The target is the DNA-binding transcriptional regulator Cro.

Target sequence: MSQTSTFQSLVGYFGTQIKTAELLKVDQATVSGWVRGKHGMSPAVALRAQKLTGGAFTAAQLCPSVFTEPPLDEVASQ

Starting minibinder sequence: SEEALVEYGISTLRAVAEYAGKEEEADEKIREFLRSYREVKRRNGGRISERALRRLIARHAYRALNELERLAAAQ

All structures and binding effects described here are computed predictions, not measurements.

## Variant 1: Y8R

Y8, in the binder's first helix, rests against target P43 and V66. How does Y8R alter the interaction?

Result: The predicted interaction is greatly diminished. R8 makes no lasting contact, and binder R59 loses target P70. A flexible, charged side chain is probably a poor substitute for a ring on this nonpolar patch. The starting sequence remains the working design.

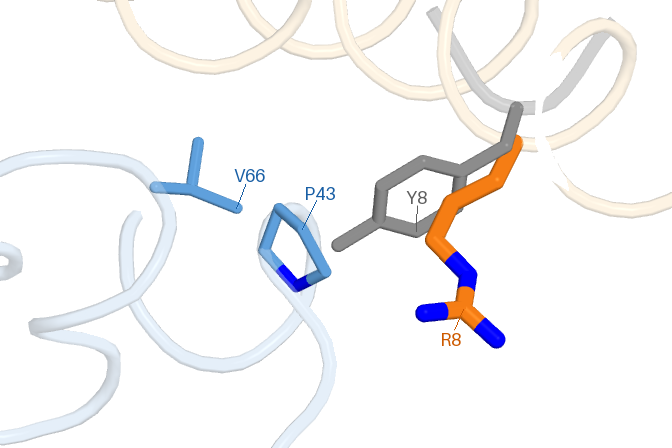
Y8R beside target P43 and V66, with the old side chain gray, the new one orange and target residues blue. Each close-up shows one of several predicted models, with close polar atoms joined by dashes; only those that persist from model to model count as bonds in the text.

## Variant 2: E7Q

Binder E7, also in helix 1, has no stable contact with the target. Is binding impaired by E7Q?

Result: No, predicted binding is preserved. Q7 makes no lasting contact either, so the charge here seems unimportant. The mutation is not kept.

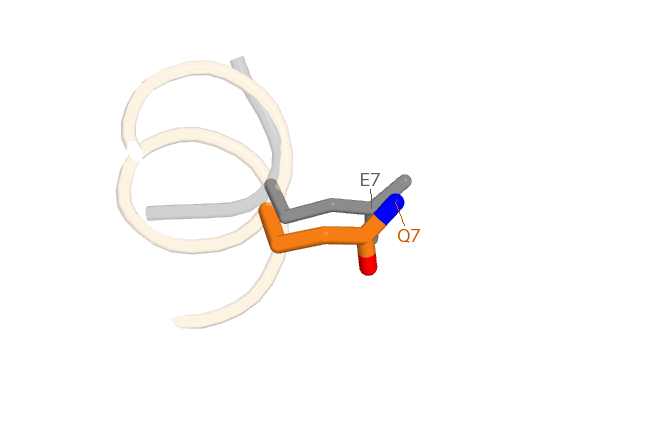
E7Q, with no target residue near enough to draw.

## Variant 3: R51Q

In helix 3, binder R51 forms a salt bridge with target E74 and touches Q78. Would you expect R51Q to destabilise the complex?

Result: No, modelled stability stays about the same. Both contacts disappear, as does that of binder R59 with target P70, suggesting that these links to the target's tail contribute little. The working design is unchanged.

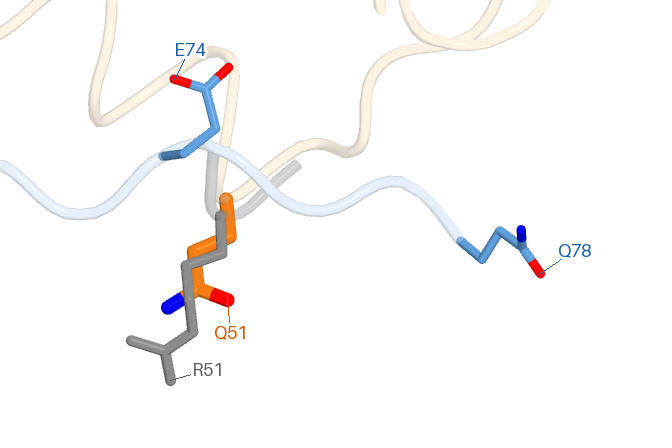
R51Q with target E74 and Q78.

## Variant 4: Y19G

Binder Y19, in helix 1, lies against target L47 and K51 and hydrogen-bonds to Q50. Does Y19G enhance binding?

Result: No, it sharply reduces predicted binding, and the binder cannot be placed reliably. Glycine removes both the ring and its hydroxyl, probably costing an anchor, and may also loosen the helix. Y19 stays.

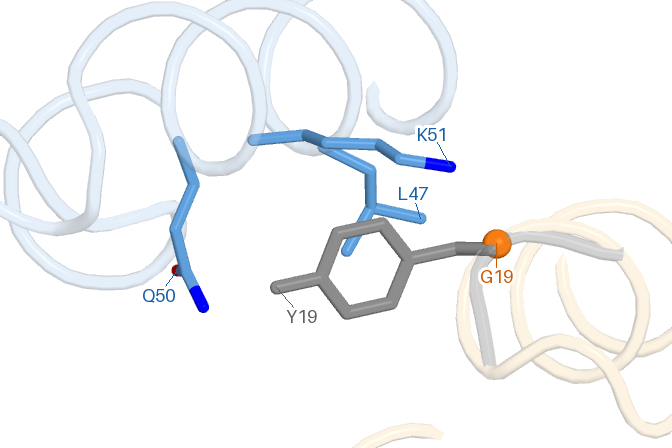
Y19G laid onto the earlier pose, with target L47, Q50 and K51.

## Variant 5: R43E+L56Y

Binder R43, in helix 2, has no regular target partner, while L56, in helix 3, only grazes target V75. How is binding affected by R43E+L56Y?

Result: Negatively, in the prediction. Neither new residue engages the target consistently, so the contacts do not explain the decline or show which mutation causes it. Both are dropped.

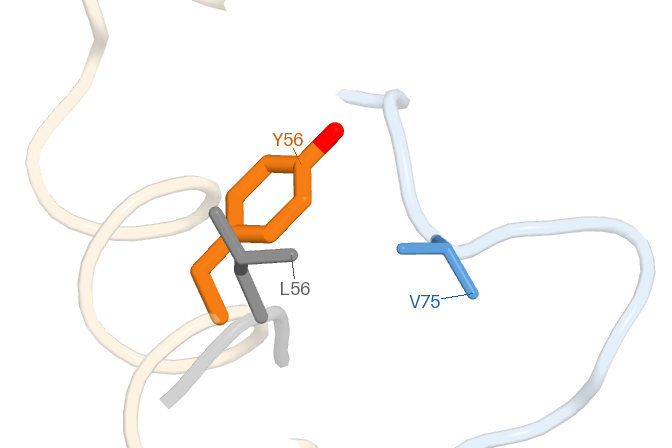
L56Y near target V75.

## Variant 6: Y62L

Binder Y62, in helix 3, leans on target loop residues T68 and E69. Does Y62L hurt or help binding?

Result: It is predicted to help. L62 keeps target E69 and trades T68 for F67, whose nonpolar ring may suit leucine in this setting. The gain comes although binder R59 loses target P70 and binder L65 loses target L47. Y62L enters the working design.

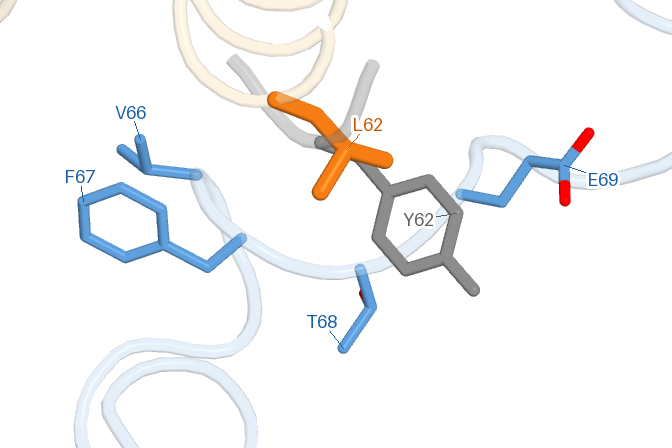
Y62L with target V66, F67, T68 and E69.

## Variant 7: A58F

Binder A58, one turn from L62 in helix 3, touches target V66. How does A58F alter the interaction?

Result: The computed interaction is severely diminished, with no trustworthy binding arrangement. There is probably too little room for a phenyl ring where this helix meets the target. The mutation is discarded.

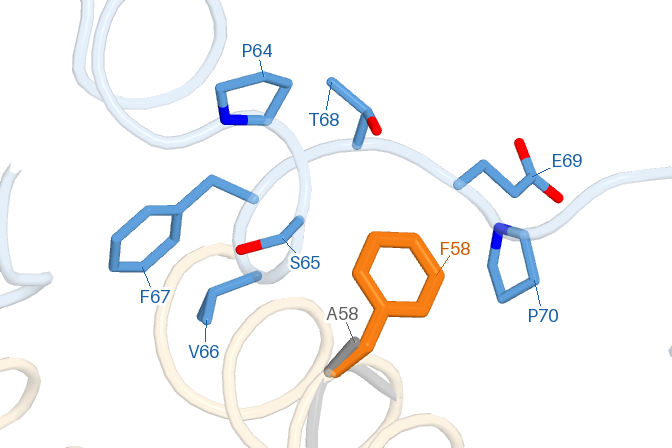
A58F laid onto the earlier pose, with target residues P64 through P70.

## Variant 8: T12V+R59Q

Binder T12, in helix 1, sits against target P43, while R59, in helix 3, now lacks a steady partner. Is binding impaired by T12V+R59Q?

Result: Yes, predicted binding is badly impaired and the pose becomes uncertain. Valine replaces threonine's hydroxyl with a methyl group, and glutamine removes a positive charge. Either could matter, and neither is carried forward.

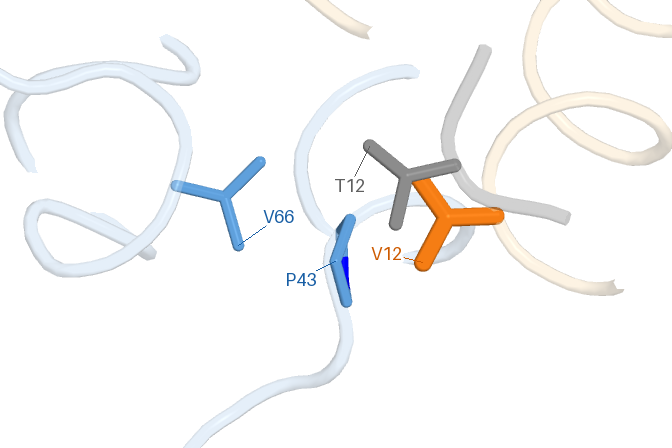
T12V with target P43 and V66.

## Variant 9: A15Q

Binder A15, in helix 1, meets target A44. Would you expect A15Q to destabilise the complex?

Result: Yes, the modelled complex is strongly destabilised. The binder adopts a different pose, in which Q15 touches target F67 and hydrogen-bonds to the backbone and side chain of T68. The close fit between two alanines probably cannot accommodate glutamine, and the new bonds do not compensate. A15 stays.

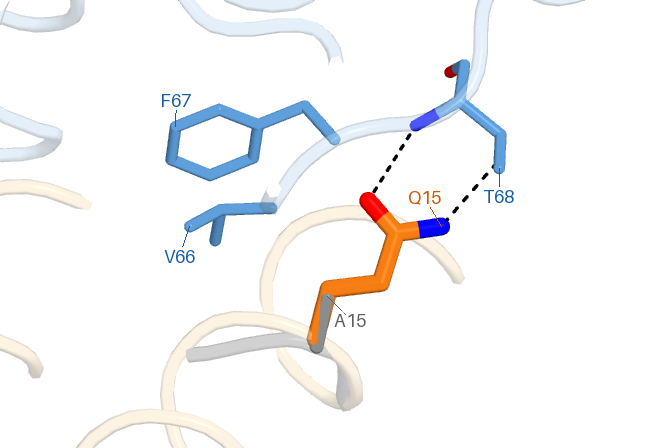
A15Q with target V66, F67 and T68, the old binder laid onto the new pose.

## Variant 10: Y19N+E69L

Binder Y19 contacts target L47, Q50 and K51, and the binder's own E69, in helix 3, just brushes Q50. Does Y19N+E69L enhance binding?

Result: No, predicted binding falls steeply, and no dependable pose emerges. Asparagine can form hydrogen bonds but likely lacks the reach and surface to replace tyrosine, though E69L may share the blame. The pair is rejected.

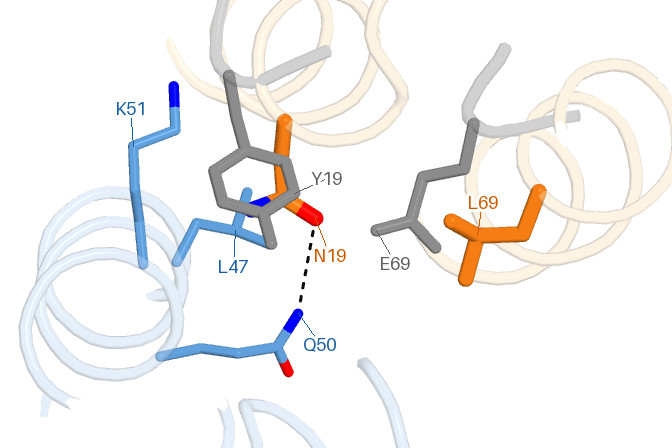
Y19N+E69L with target L47, Q50 and K51.

## Variant 11: A58S

The methyl group of binder A58 lies against target V66. How is binding affected by A58S?

Result: Positively, according to the prediction. S58 keeps that contact and hydrogen-bonds to the backbone of target V66 and T68. Binder Y19 also gains a backbone hydrogen bond to target K51, and binder L62 reaches T68. Serine seems small enough to fit while offering the backbone a polar partner. A58S joins the working design.

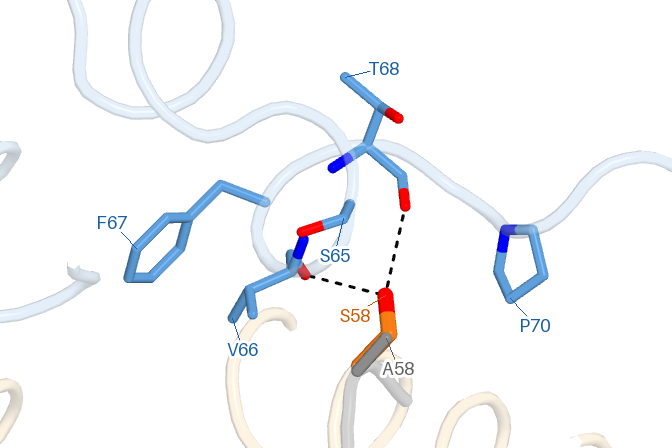
A58S with target S65, V66, F67, T68 and P70.

## Variant 12: Y19H+R55E

Binder Y19 now lies across target L47, Q50 and K51, hydrogen-bonding to the last two. Binder R55, in helix 3, touches target P70. Does Y19H+R55E hurt or help binding?

Result: It hurts predicted binding greatly, leaving the binder's placement unresolved. Histidine may be too short and polar to replace tyrosine, and glutamate may be repelled by the target's acidic tail. The two effects cannot be separated, and both mutations are dropped.

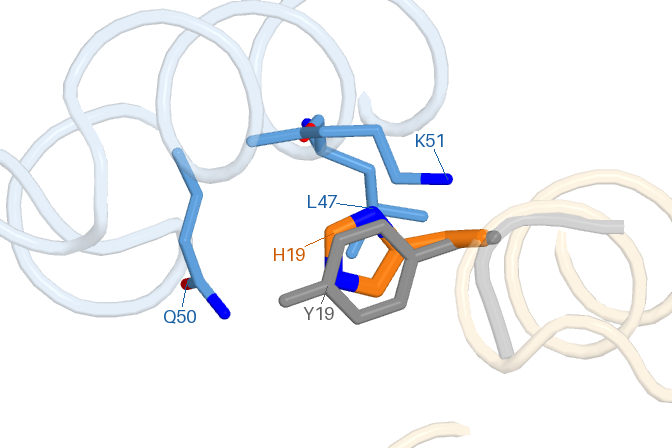
Y19H laid onto the earlier pose, with target L47, Q50 and K51.

## Variant 13: E18D

Binder E18 neighbours Y19 in helix 1 but has no persistent target contact. How does E18D alter the interaction?

Result: It leaves the predicted interaction essentially unaltered. D18 keeps the charge and likewise finds no steady partner, which probably explains the tolerance. The working design retains E18.

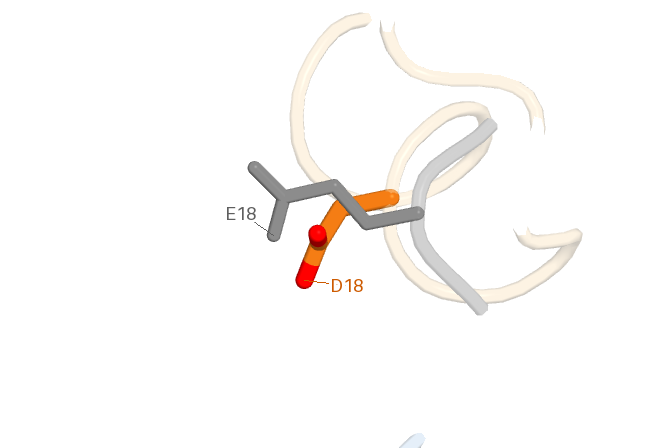
E18D, with no target residue close enough to show.

## Variant 14: T12I

Binder T12 rests on target P43. Is binding impaired by T12I?

Result: Yes, computed binding is heavily impaired. I12 touches both target P43 and V66, but the pose shifts and binder Y8 loses V66. Together with T12V+R59Q, this suggests that the site prefers threonine's small, partly polar side chain to a purely nonpolar one. T12 stays.

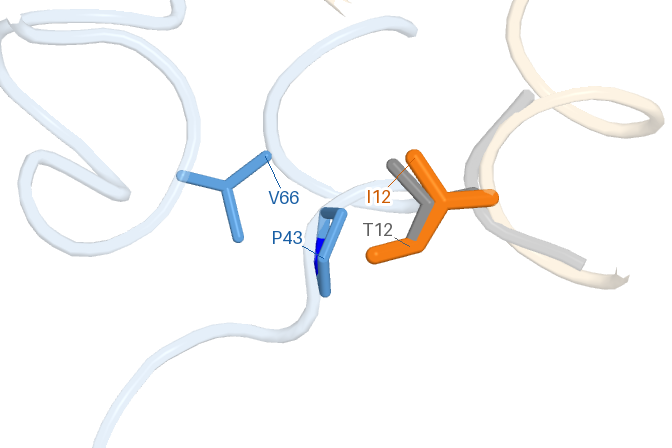
T12I with target P43 and V66.

## Variant 15: Y8F+L65K

Binder Y8 covers target P43 and V66, and binder L65, in helix 3, touches target F67. Would you expect Y8F+L65K to destabilise the complex?

Result: No, the complex is predicted to be stabilised. F8 keeps both contacts without a hydroxyl. K65 retains target F67, adds L47 and hydrogen-bonds to Q50. Lysine's carbon chain may cover the nonpolar surface while its tip reaches a polar partner, although neither mutation is tested alone. Both enter the working design.

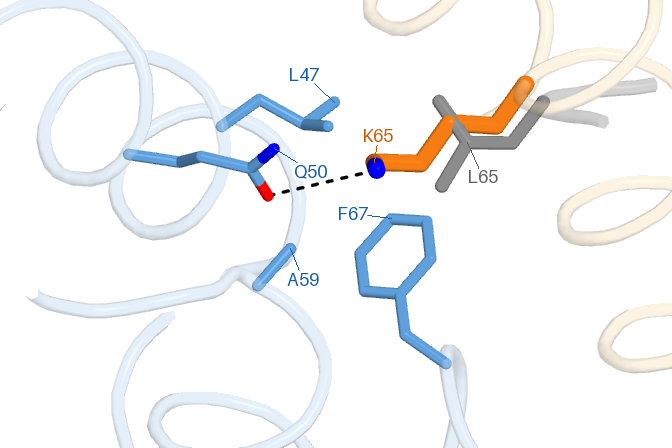
L65K with target L47, Q50, A59 and F67.

## Variant 16: R55Y+K65S

Binder R55 leans on target P70, while binder K65 spans target L47, Q50 and F67. Does R55Y+K65S enhance binding?

Result: No, it drastically reduces expected binding, and no convincing pose is found. Serine is probably too short to reach lysine's partners, though a rigid tyrosine near P70 could also interfere. Neither mutation is kept.

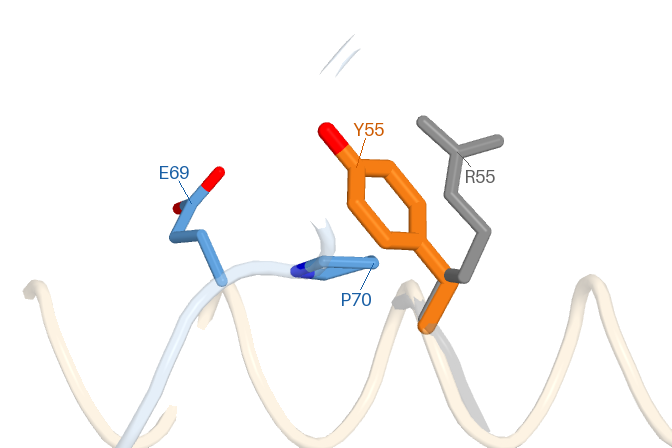
R55Y laid onto the earlier pose, with target E69 and P70.

## Variant 17: S58A+L62Y

Binder S58 touches target V66 and hydrogen-bonds to the backbone of V66 and T68. Binder L62 contacts target F67, T68 and E69. Does S58A+L62Y, which restores both starting residues, hurt or help binding?

Result: Neither, as predicted binding is about the same. A58 lacks the hydrogen bonds but touches target V66 and P70, while Y62 contacts target T68 and E69. Binder A61 picks up target F67. This packing may offset the losses, suggesting that the earlier gains depend on the surrounding sequence. The working design keeps S58 and L62.

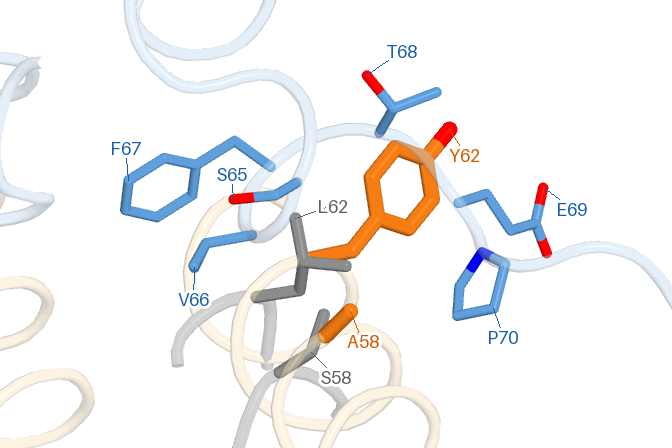
S58A+L62Y with target residues S65 through P70.

## The final design

The best design is variant 15, which carries Y8F+A58S+Y62L+L65K. It is predicted to bind far better than the starting design, and its interface is modelled with confidence.

Final sequence: SEEALVEFGISTLRAVAEYAGKEEEADEKIREFLRSYREVKRRNGGRISERALRRLISRHALRAKNELERLAAAQ

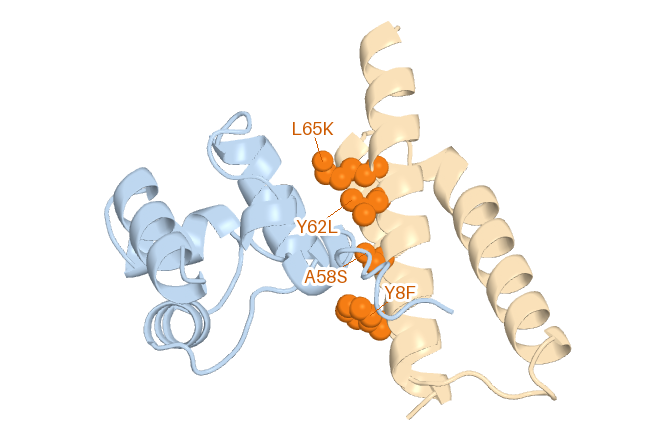
The final complex, with the target pale blue, the binder pale orange and side chains that differ from the start as orange spheres.

## What this target wants from a binder

The predictions favor two helices covering the target's nonpolar P43, A44, L47, V66 and F67, with hydrogen bonds to Q50 and to the backbone around V66 and T68.

On binder helix 1, they favor an aromatic ring at position 8, threonine at 12, a small alanine at 15 and tyrosine at 19. Binder V16 adds nonpolar contact with target L47 and F67, though no alternative is tested.

On binder helix 3, they favor a small serine or alanine at 58, leucine or, depending on context, tyrosine at 62, and a long side chain such as lysine at 65. Binder R55 lies on target P70, but it is only mutated in pairs, so its importance is uncertain. The changes tried at binder positions 7, 18 and 51 make little difference.

The predictions argue against arginine at 8, a larger nonpolar residue at 12, bulk at 15 or 58, and a smaller residue at 19. Shortening position 65 to serine is also suspect. New contacts deserve caution when they come with a displaced binder, as they do with A15Q and T12I.